Substitutions in a minibinder against a Comamonadaceae JAB domain-containing protein

The starting design is a 64-residue minibinder that lies against its target, a JAB domain-containing protein from Comamonadaceae, through a helix, a loop and a strand. All structures and binding effects described here are predicted by computation, not measured in a laboratory.

Target sequence: MGMIMSAPKLEMRRALWNEIVERLARSGQGKRESGAFLLGTLQPSRKVTAYILYDDISPSAQHSNYVRLLGGDMSKVWAECDRQGVQVVADVHTHPLGPAQSKSDRVNPIVSLNGHIALIVPNFAVGCVRPEDLGLHEFLSQGRWKSSFKVEAANKLRLT

Starting design: MKRSELTREQRLQLRFLESPDGEPNPGVIVKREGLSPEESRRALLEAIRNGESTDEYEFYFPLS

The two are predicted to dock like this:
């Protein structure tokens, strides 16, 4: 039996996580950063049930170190949220090397609400990516994040 | 329009683009031709609140 642990910060089915990682890796082709909106519900817990890769929204969306989406592209996100009865609850993107936030990541939160989760996957998501490999970054307020790595990240991302 | 009159789509958009104090989310980089970044975020937020088109706006998200 493991230790008594605090509640996770983000939950999803393991099969979904595995699919997301595979899709991120395929989108990046081992040489390009990729990302996705993570969709789901906030109550009773922050649970991911779907995703939209940035590349799936627009083939030209992803550049070397940023994503560009038009207003019409964002309408696809809102339509999917409506269709499934979900909302954007987290985001994920890859880095070439490690899972820490850059300065740009820290000052440009996609959602600036307390509790939003940004996941960073190392090494372009290539290979086996376990929760302990991630950076799990919780937004507290502008300029303030609580970042978790290794065992701490693995305890905060619950795969079911 | 009043908060209670917003559509679900408007609420989804505002959750994405608004800070808790009702000001634009400064972390989302928004561009619209002819406006500064600050003006663009503010104009976008007003357009959403008024149920207006957002097709003229571009959204940028840093990856690293």
């Amino acid at each position: 039996m493991g230790m008594i642990m605090s509640a996770p910060k983000l939950e999803m089915r393991r099969a979904l996580w595995n699919e997301i990682v595979e899709r991120l890796a395929r989108s990046g082709q081992g040489k390009r950063e990729s990302g996705a909106f993570l969709l789901g519900t906030l109550q009773p817990s922050r649970k991911v049930t779907a995703y939209i890769l940035y590349d799936d929204i627009s083939p030209s969306a992803q550049h070397s170190n940023y994503v560009r989406l038009l207003g019409g592209d964002m309408s696809k996100v809102w339509a999917e949220c409506d269709r499934q009865g979900v909302q954007v609850v987290a985001d994920v993107h890859t880095h070439p090397l490690g899972p820490a936030q850059s300065k740009s990541d820290r000052v440009n939160p996609i959602v600036s609400l307390n509790g939003h989760i940004a996941l960073i996957v190392p090494n372009f998501a290539v290979g086996c990516v376990r929760p302990e490999d991630l950076g799990l970054h919780e937004f507290l307020s502008q300029g303030r994040w609580k970042s978790s790595f290794k065992v701490e990240a693995a305890n905060k991302l619950r795969l079911t | 329009m009043k908060r209670s009159e917003l559509t679900r789509e408007q609420r989804l958009q505002l959750r994405f683009l608004e800070s808790p104090d009702g000001e634009p989310n400064p972390g989302v980089i928004v561009k619209r031709e002819g406006l500064s970044p600050e003006e663009s975020r503010r104009a976008l937020l007003e357009a959403i609140r008024n149920g207006e088109s957002t097709d003229e706006y571009e959204f940028y998200f840093p990856l690293s």

The binder's first helix sets E9, L12, Q13 and F16 against target W78, while binder R8 forms a salt bridge with target D82. In the following loop, binder S19 and N25 hydrogen-bond to target S112. Near the C-terminus, binder F59 and F61 pair through their backbones with target strand residues L69 and V67. The rings of binder F16 and F61 both reach a hydrophobic patch around target F37 and I110. Every substitution is made in the binder and compared with the working design, the best sequence up to that point.

In round 1, the binder bearing Q13E + Y60I is predicted to engage the target about as tightly as the starting design does. Binder E13 stays against target W78 and adds a hydrogen bond to it. Binder I60 still rests on target Y66 and R68 but lacks the tyrosine's hydrogen bond to R68. The changes may each matter little or may cancel, and neither is kept.

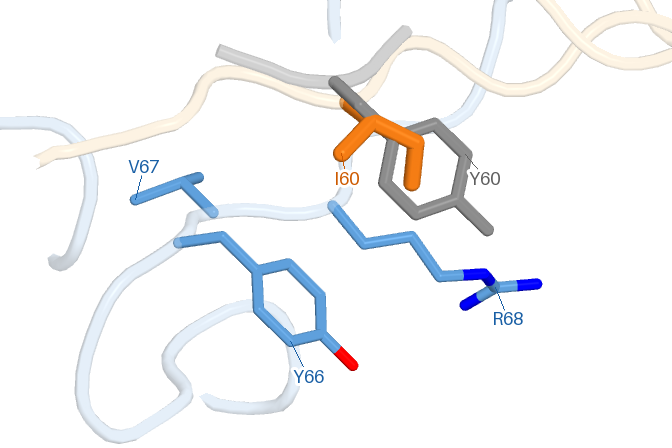
Y60I beside target Y66, V67 and R68, with the old side chain gray, the new one orange and target residues blue. These views use one predicted model apiece and draw its polar contacts as dashes; the text follows the consensus of the predictions, so the two can differ.

In round 2, F61N appears highly unfavorable to predicted binding and is discarded. The original phenylalanine lies among target F37, V67, L69 and I110, whereas the variant cannot be placed reliably on the target. A small polar amide is probably a poor partner for these nonpolar side chains.

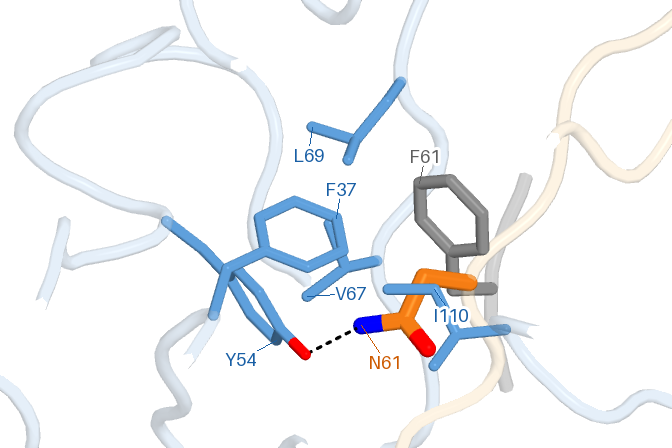
F61N with target F37, Y54, V67, L69 and I110.

In round 3, the binder carrying P26Y shows a loss of predicted affinity and is set aside. Either residue only grazes target N108, so direct contacts explain little. Elsewhere, binder F61 gains target Y54, but binder R15 and S19 lose their hydrogen bonds to target Q87 and S112. Proline's restricted backbone may help hold the loop in shape.

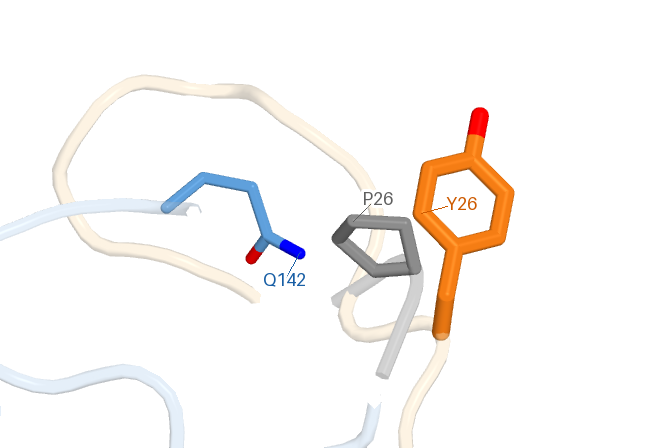
P26Y with target Q142.

Round 4 introduces Y60F + F61A, which is computed to reduce affinity sharply and is rejected. No dependable bound structure emerges. Phenylalanine at binder position 60 lacks the hydroxyl available to bond with target R68, and alanine at 61 removes the ring from the hydrophobic patch. The lost ring is the likelier cause, although the two are not separated here.

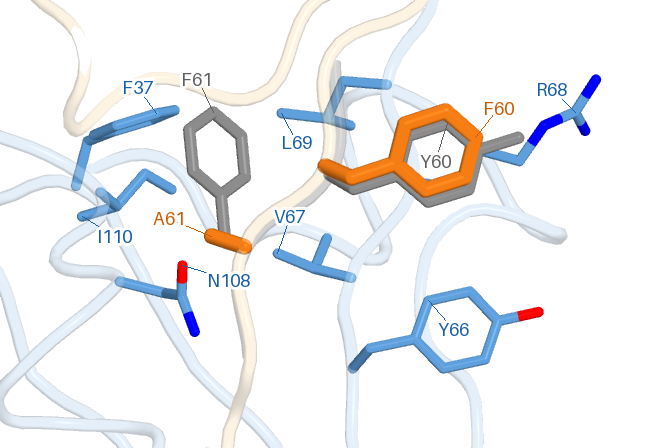
Y60F + F61A with target F37, Y66, V67, R68, L69 and I110.

The F61Y variant of round 5 is predicted to bind less strongly than the working design and is dropped. Binder Y61 keeps the phenylalanine's contacts, including the backbone pairing with target V67, while binder R15 loses its hydrogen bond to target Q87 and binder V28 leaves target I110. The local contacts do not explain the decline, but a hydroxyl may be costly in such nonpolar surroundings.

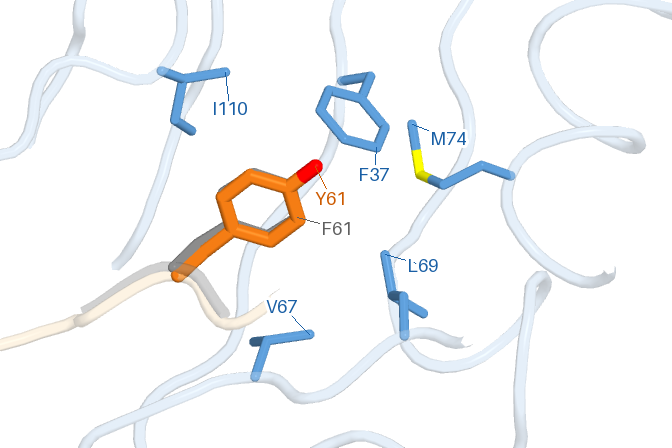
F61Y with target F37, V67, L69, M74 and I110.

In round 6, the binder bearing F16D + E18S is expected to engage the target far less tightly, and the pair is not adopted. Its placement on the target is uncertain. Binder E18 only skirts target S112 and L113, but binder F16 sits among target F37, M74, W78, I110 and V111. Putting a carboxylate into that hydrophobic cluster is the more plausible source of the loss.

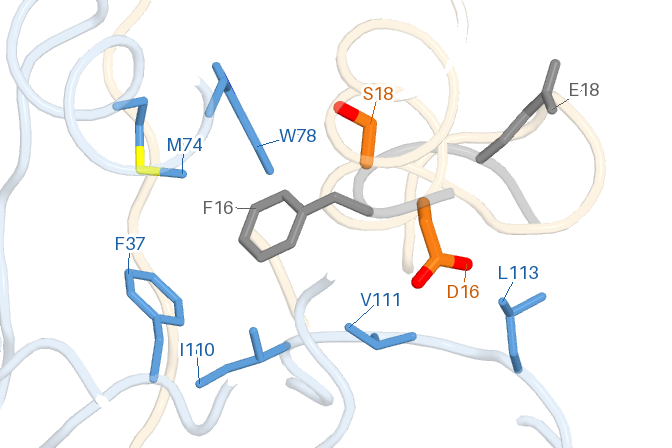
F16D + E18S, laid onto the earlier design's pose, with target F37, M74, W78, I110, V111 and L113.

In round 7, T54I proves highly favorable to predicted binding and enters the working design. Threonine at this binder loop position hardly reaches target G71, whereas isoleucine rests against it. Glycine has no side chain, so it probably leaves room on the target helix for a larger nonpolar group. The binder's helix also gains contacts: R8 with target G85, L12 with target D82 and L17 with target W78.

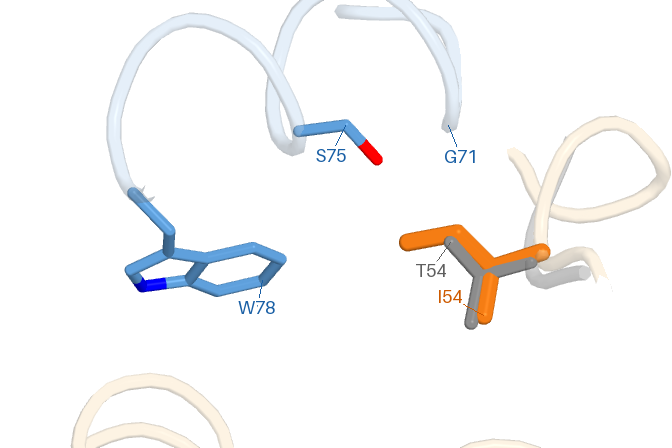
T54I with target G71, S75 and W78.

Round 8 places F61N in this new working design, where it shows a large loss of predicted affinity and is not retained. Binder F61 now touches target M74 as well as its earlier partners, and the asparagine variant again has no trustworthy bound arrangement. The improvement at binder position 54 does not make up for it.

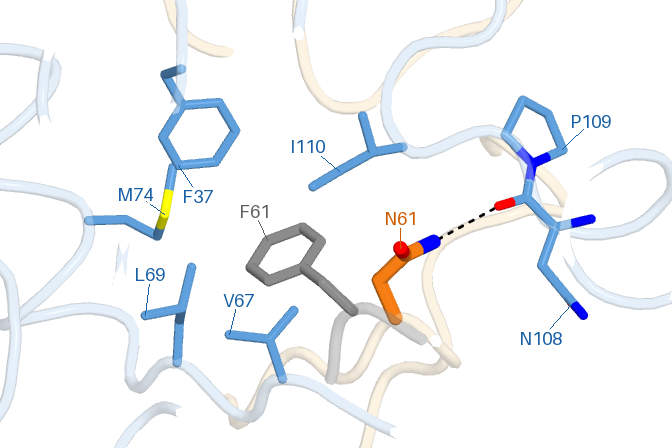
F61N with target F37, V67, L69, M74 and I110.

Round 9 introduces E9L + R15N, which is computed to enhance affinity, and both substitutions are carried forward. Binder E9 lies near the similarly charged target D82, and leucine removes that charge while staying against target W78. Binder R15 likewise lies near target R46. Asparagine gives up the arginine's hydrogen bonds to target Q87 and the V88 backbone, and only brushes target V111 and L113. Relief of repulsion may outweigh the lost bonds, though neither substitution can be credited alone.

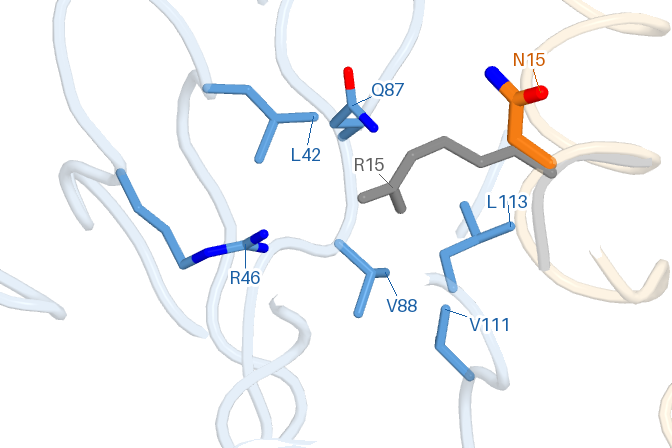
R15N with target R46, Q87, V88, V111 and L113.

The E58S + F61Y variant of round 10 is predicted to bind less strongly than the working design and is discarded. Binder S58 trades a salt bridge with target R68 for a hydrogen bond. Binder Y61 keeps its backbone pairing but loses target F37 and M74. Since F61Y alone is unfavorable in round 5, the value of the salt bridge remains unclear.

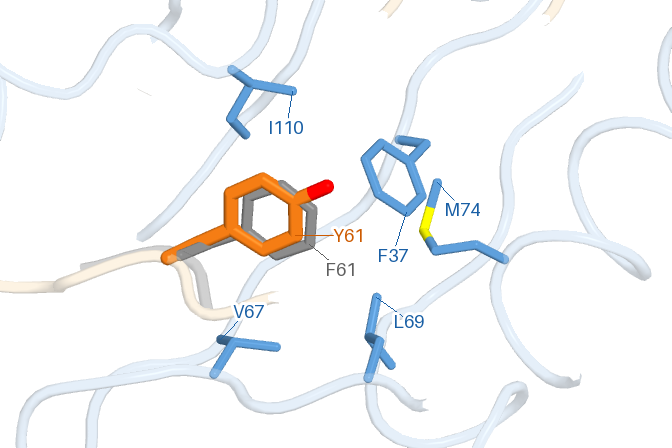
F61Y with target F37, V67, L69, M74 and I110.

In round 11, the binder bearing F61N is modelled as engaging the target far less tightly than the working design, which stays unchanged. This time the contacts can be examined. Binder N61 still pairs with target V67, touches target I110 and hydrogen-bonds to the target N108 backbone, but it no longer reaches target F37, L69 or M74. Binder L63 also loses target E33 and V67. The added polar bond apparently cannot replace the nonpolar contact.

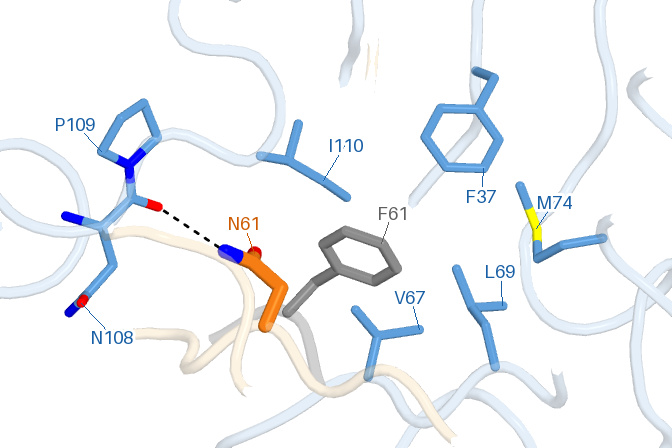
F61N with target F37, V67, L69, M74, N108 and I110.

In round 12, S19L + F61M appears unfavorable to predicted binding and is not kept. Binder L19 lacks the serine's hydrogen bond to target S112 and makes only glancing contact. Binder M61 preserves the phenylalanine's partners apart from target M74. The lost hydrogen bond or methionine's greater flexibility could be responsible.

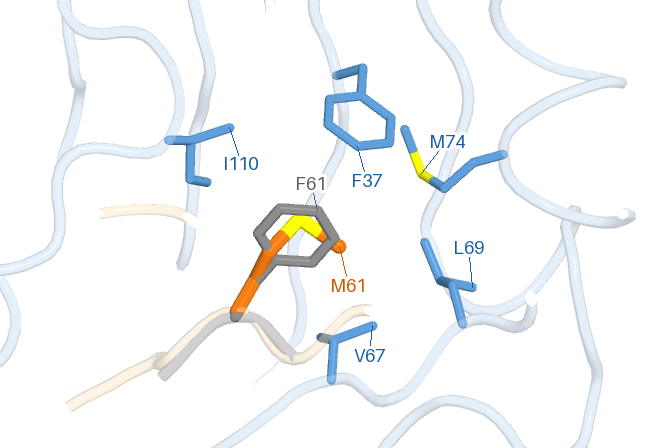
F61M with target F37, V67, L69, M74 and I110.

In round 13, the binder carrying E18M + N25Q shows a loss of predicted affinity and is rejected. Binder position 18 remains peripheral with either residue. Binder N25 hydrogen-bonds to target S112 and the backbone of target P109 and I110, and glutamine keeps none of these bonds. Binder S19 also loses target S112, although binder V28 gains a backbone bond to target P109. Glutamine is probably too long to position its amide as asparagine does.

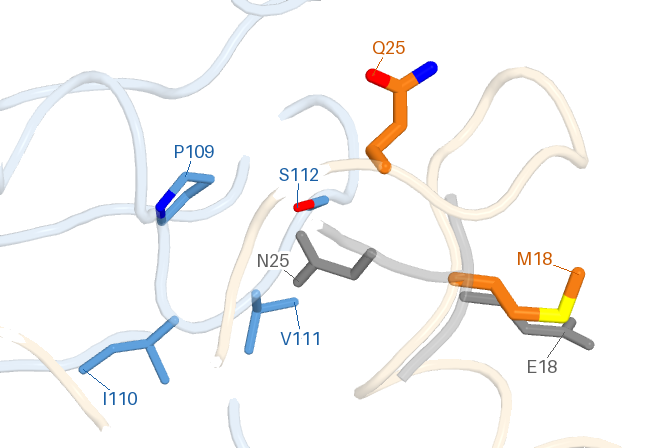
E18M + N25Q with target P109, I110, V111 and S112.

Round 14 introduces R8E + F59Y, which is computed to reduce affinity greatly and is dropped. Binder E8 loses the salt bridge with target D82 and the contact with target G85, leaving an acid near an acid. Binder Y59 keeps its backbone pairing and adds side-chain contact with target L69 and L70, but brings a hydroxyl toward a largely nonpolar surface. Hydrogen bonds from binder S19 and N25 are also lost. The charge reversal is a plausible cause but is not isolated.

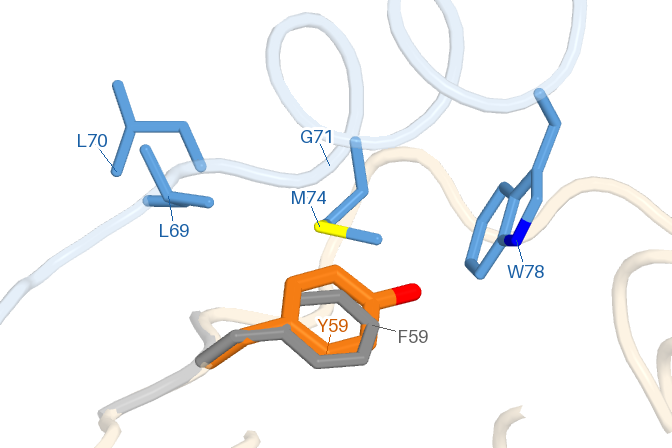
F59Y with target L69, L70, G71, M74 and W78.

The L9N + N25I variant of round 15 is predicted to bind less strongly and is set aside. Binder N9 has only marginal contact with target W78, which leucine covers. Binder I25 lies against target S112 and F139, but its side chain cannot hydrogen-bond, and binder S19 again loses target S112. Each substitution seems mismatched to its site, one polar beside an aromatic ring and the other nonpolar among hydrogen-bonding groups.

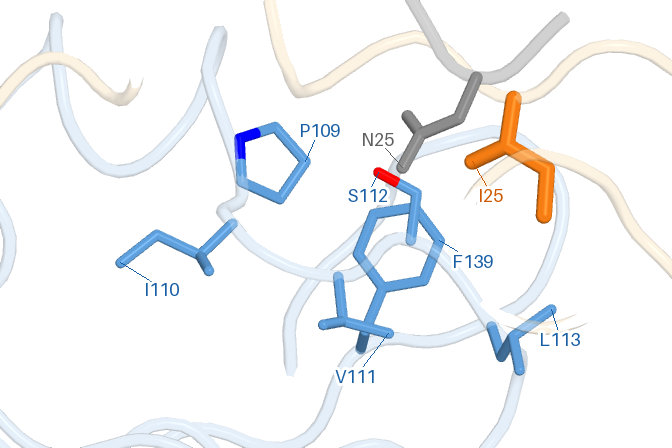
N25I with target P109, I110, S112 and F139.

In round 16, the binder bearing R8Y + F61L is predicted to engage the target more tightly and becomes the working design. Binder Y8 gives up the salt bridge, lying instead against target D82 and G85 and hydrogen-bonding to the target V86 backbone. Binder L61 stays nonpolar and paired with target V67 but loses the ring's other partners. Binder F16 also loses target M74, V88 and I110, while binder L9 gains target D82, binder N15 gains target L113 and binder P62 bonds to target S104. These mixed changes do not clearly explain the gain, and leucine may be helpful or merely tolerated.

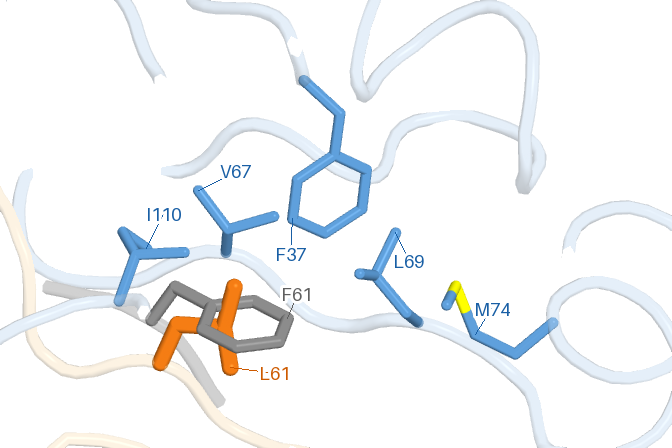
F61L with target F37, V67, L69, M74 and I110.

In round 17, P26H appears highly unfavorable to predicted binding and is not adopted. Binder P26 rests against target Q142, whereas histidine only skims target P109 and S112. Neighboring binder N25 loses its hydrogen bonds to the target P109 and I110 backbone, and binder F16's recovered contacts do not compensate. As in round 3, proline seems to support the loop's shape.

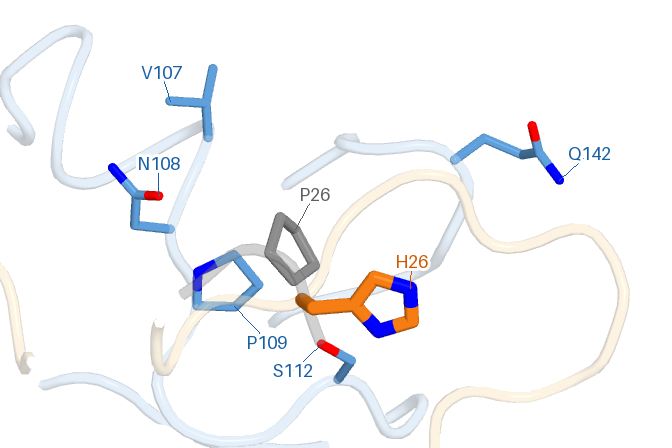
P26H with target N108, P109, S112 and Q142.

The best design overall carries R8Y + E9L + R15N + T54I + F61L. It is predicted to bind far more strongly than the starting design, with a confidently modelled interface in which binder I54 touches target G71, S75 and W78.

Final design: MKRSELTYLQRLQLNFLESPDGEPNPGVIVKREGLSPEESRRALLEAIRNGESIDEYEFYLPLS

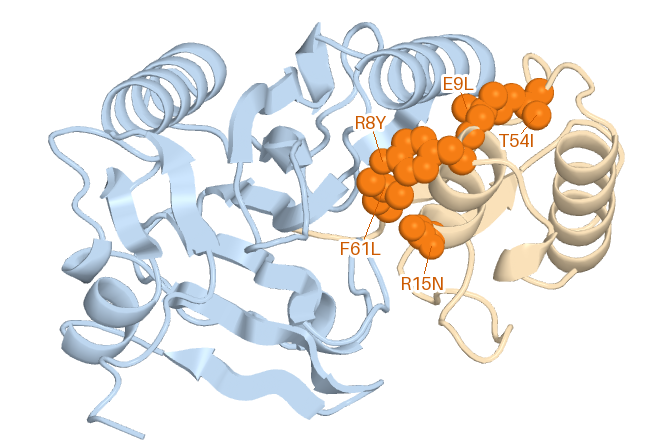
The final complex, with the target pale blue, the binder pale orange and side chains that differ from the start shown as orange spheres.

The predictions favor a binder that covers the target helix around G71 and W78 with nonpolar side chains while pairing with the target strand at V67 and L69. Isoleucine at binder position 54 gives the clearest single gain, and the favored design also holds L9, F16 and F59 against target W78. Binder position 61 suits phenylalanine, or leucine when accompanied by Y8. Asparagine and tyrosine fare worse there, as do the pairs containing alanine or methionine.

In the binder's loop, the predictions favor proline at 26 and, on evidence from paired substitutions, the short amide of N25 facing target P109, I110 and S112. Binder position 8 accommodates arginine or tyrosine beside target D82. The features to avoid are acidic residues near target D82, a positive charge near target R46, and charged or polar side chains in the hydrophobic patch around target F37.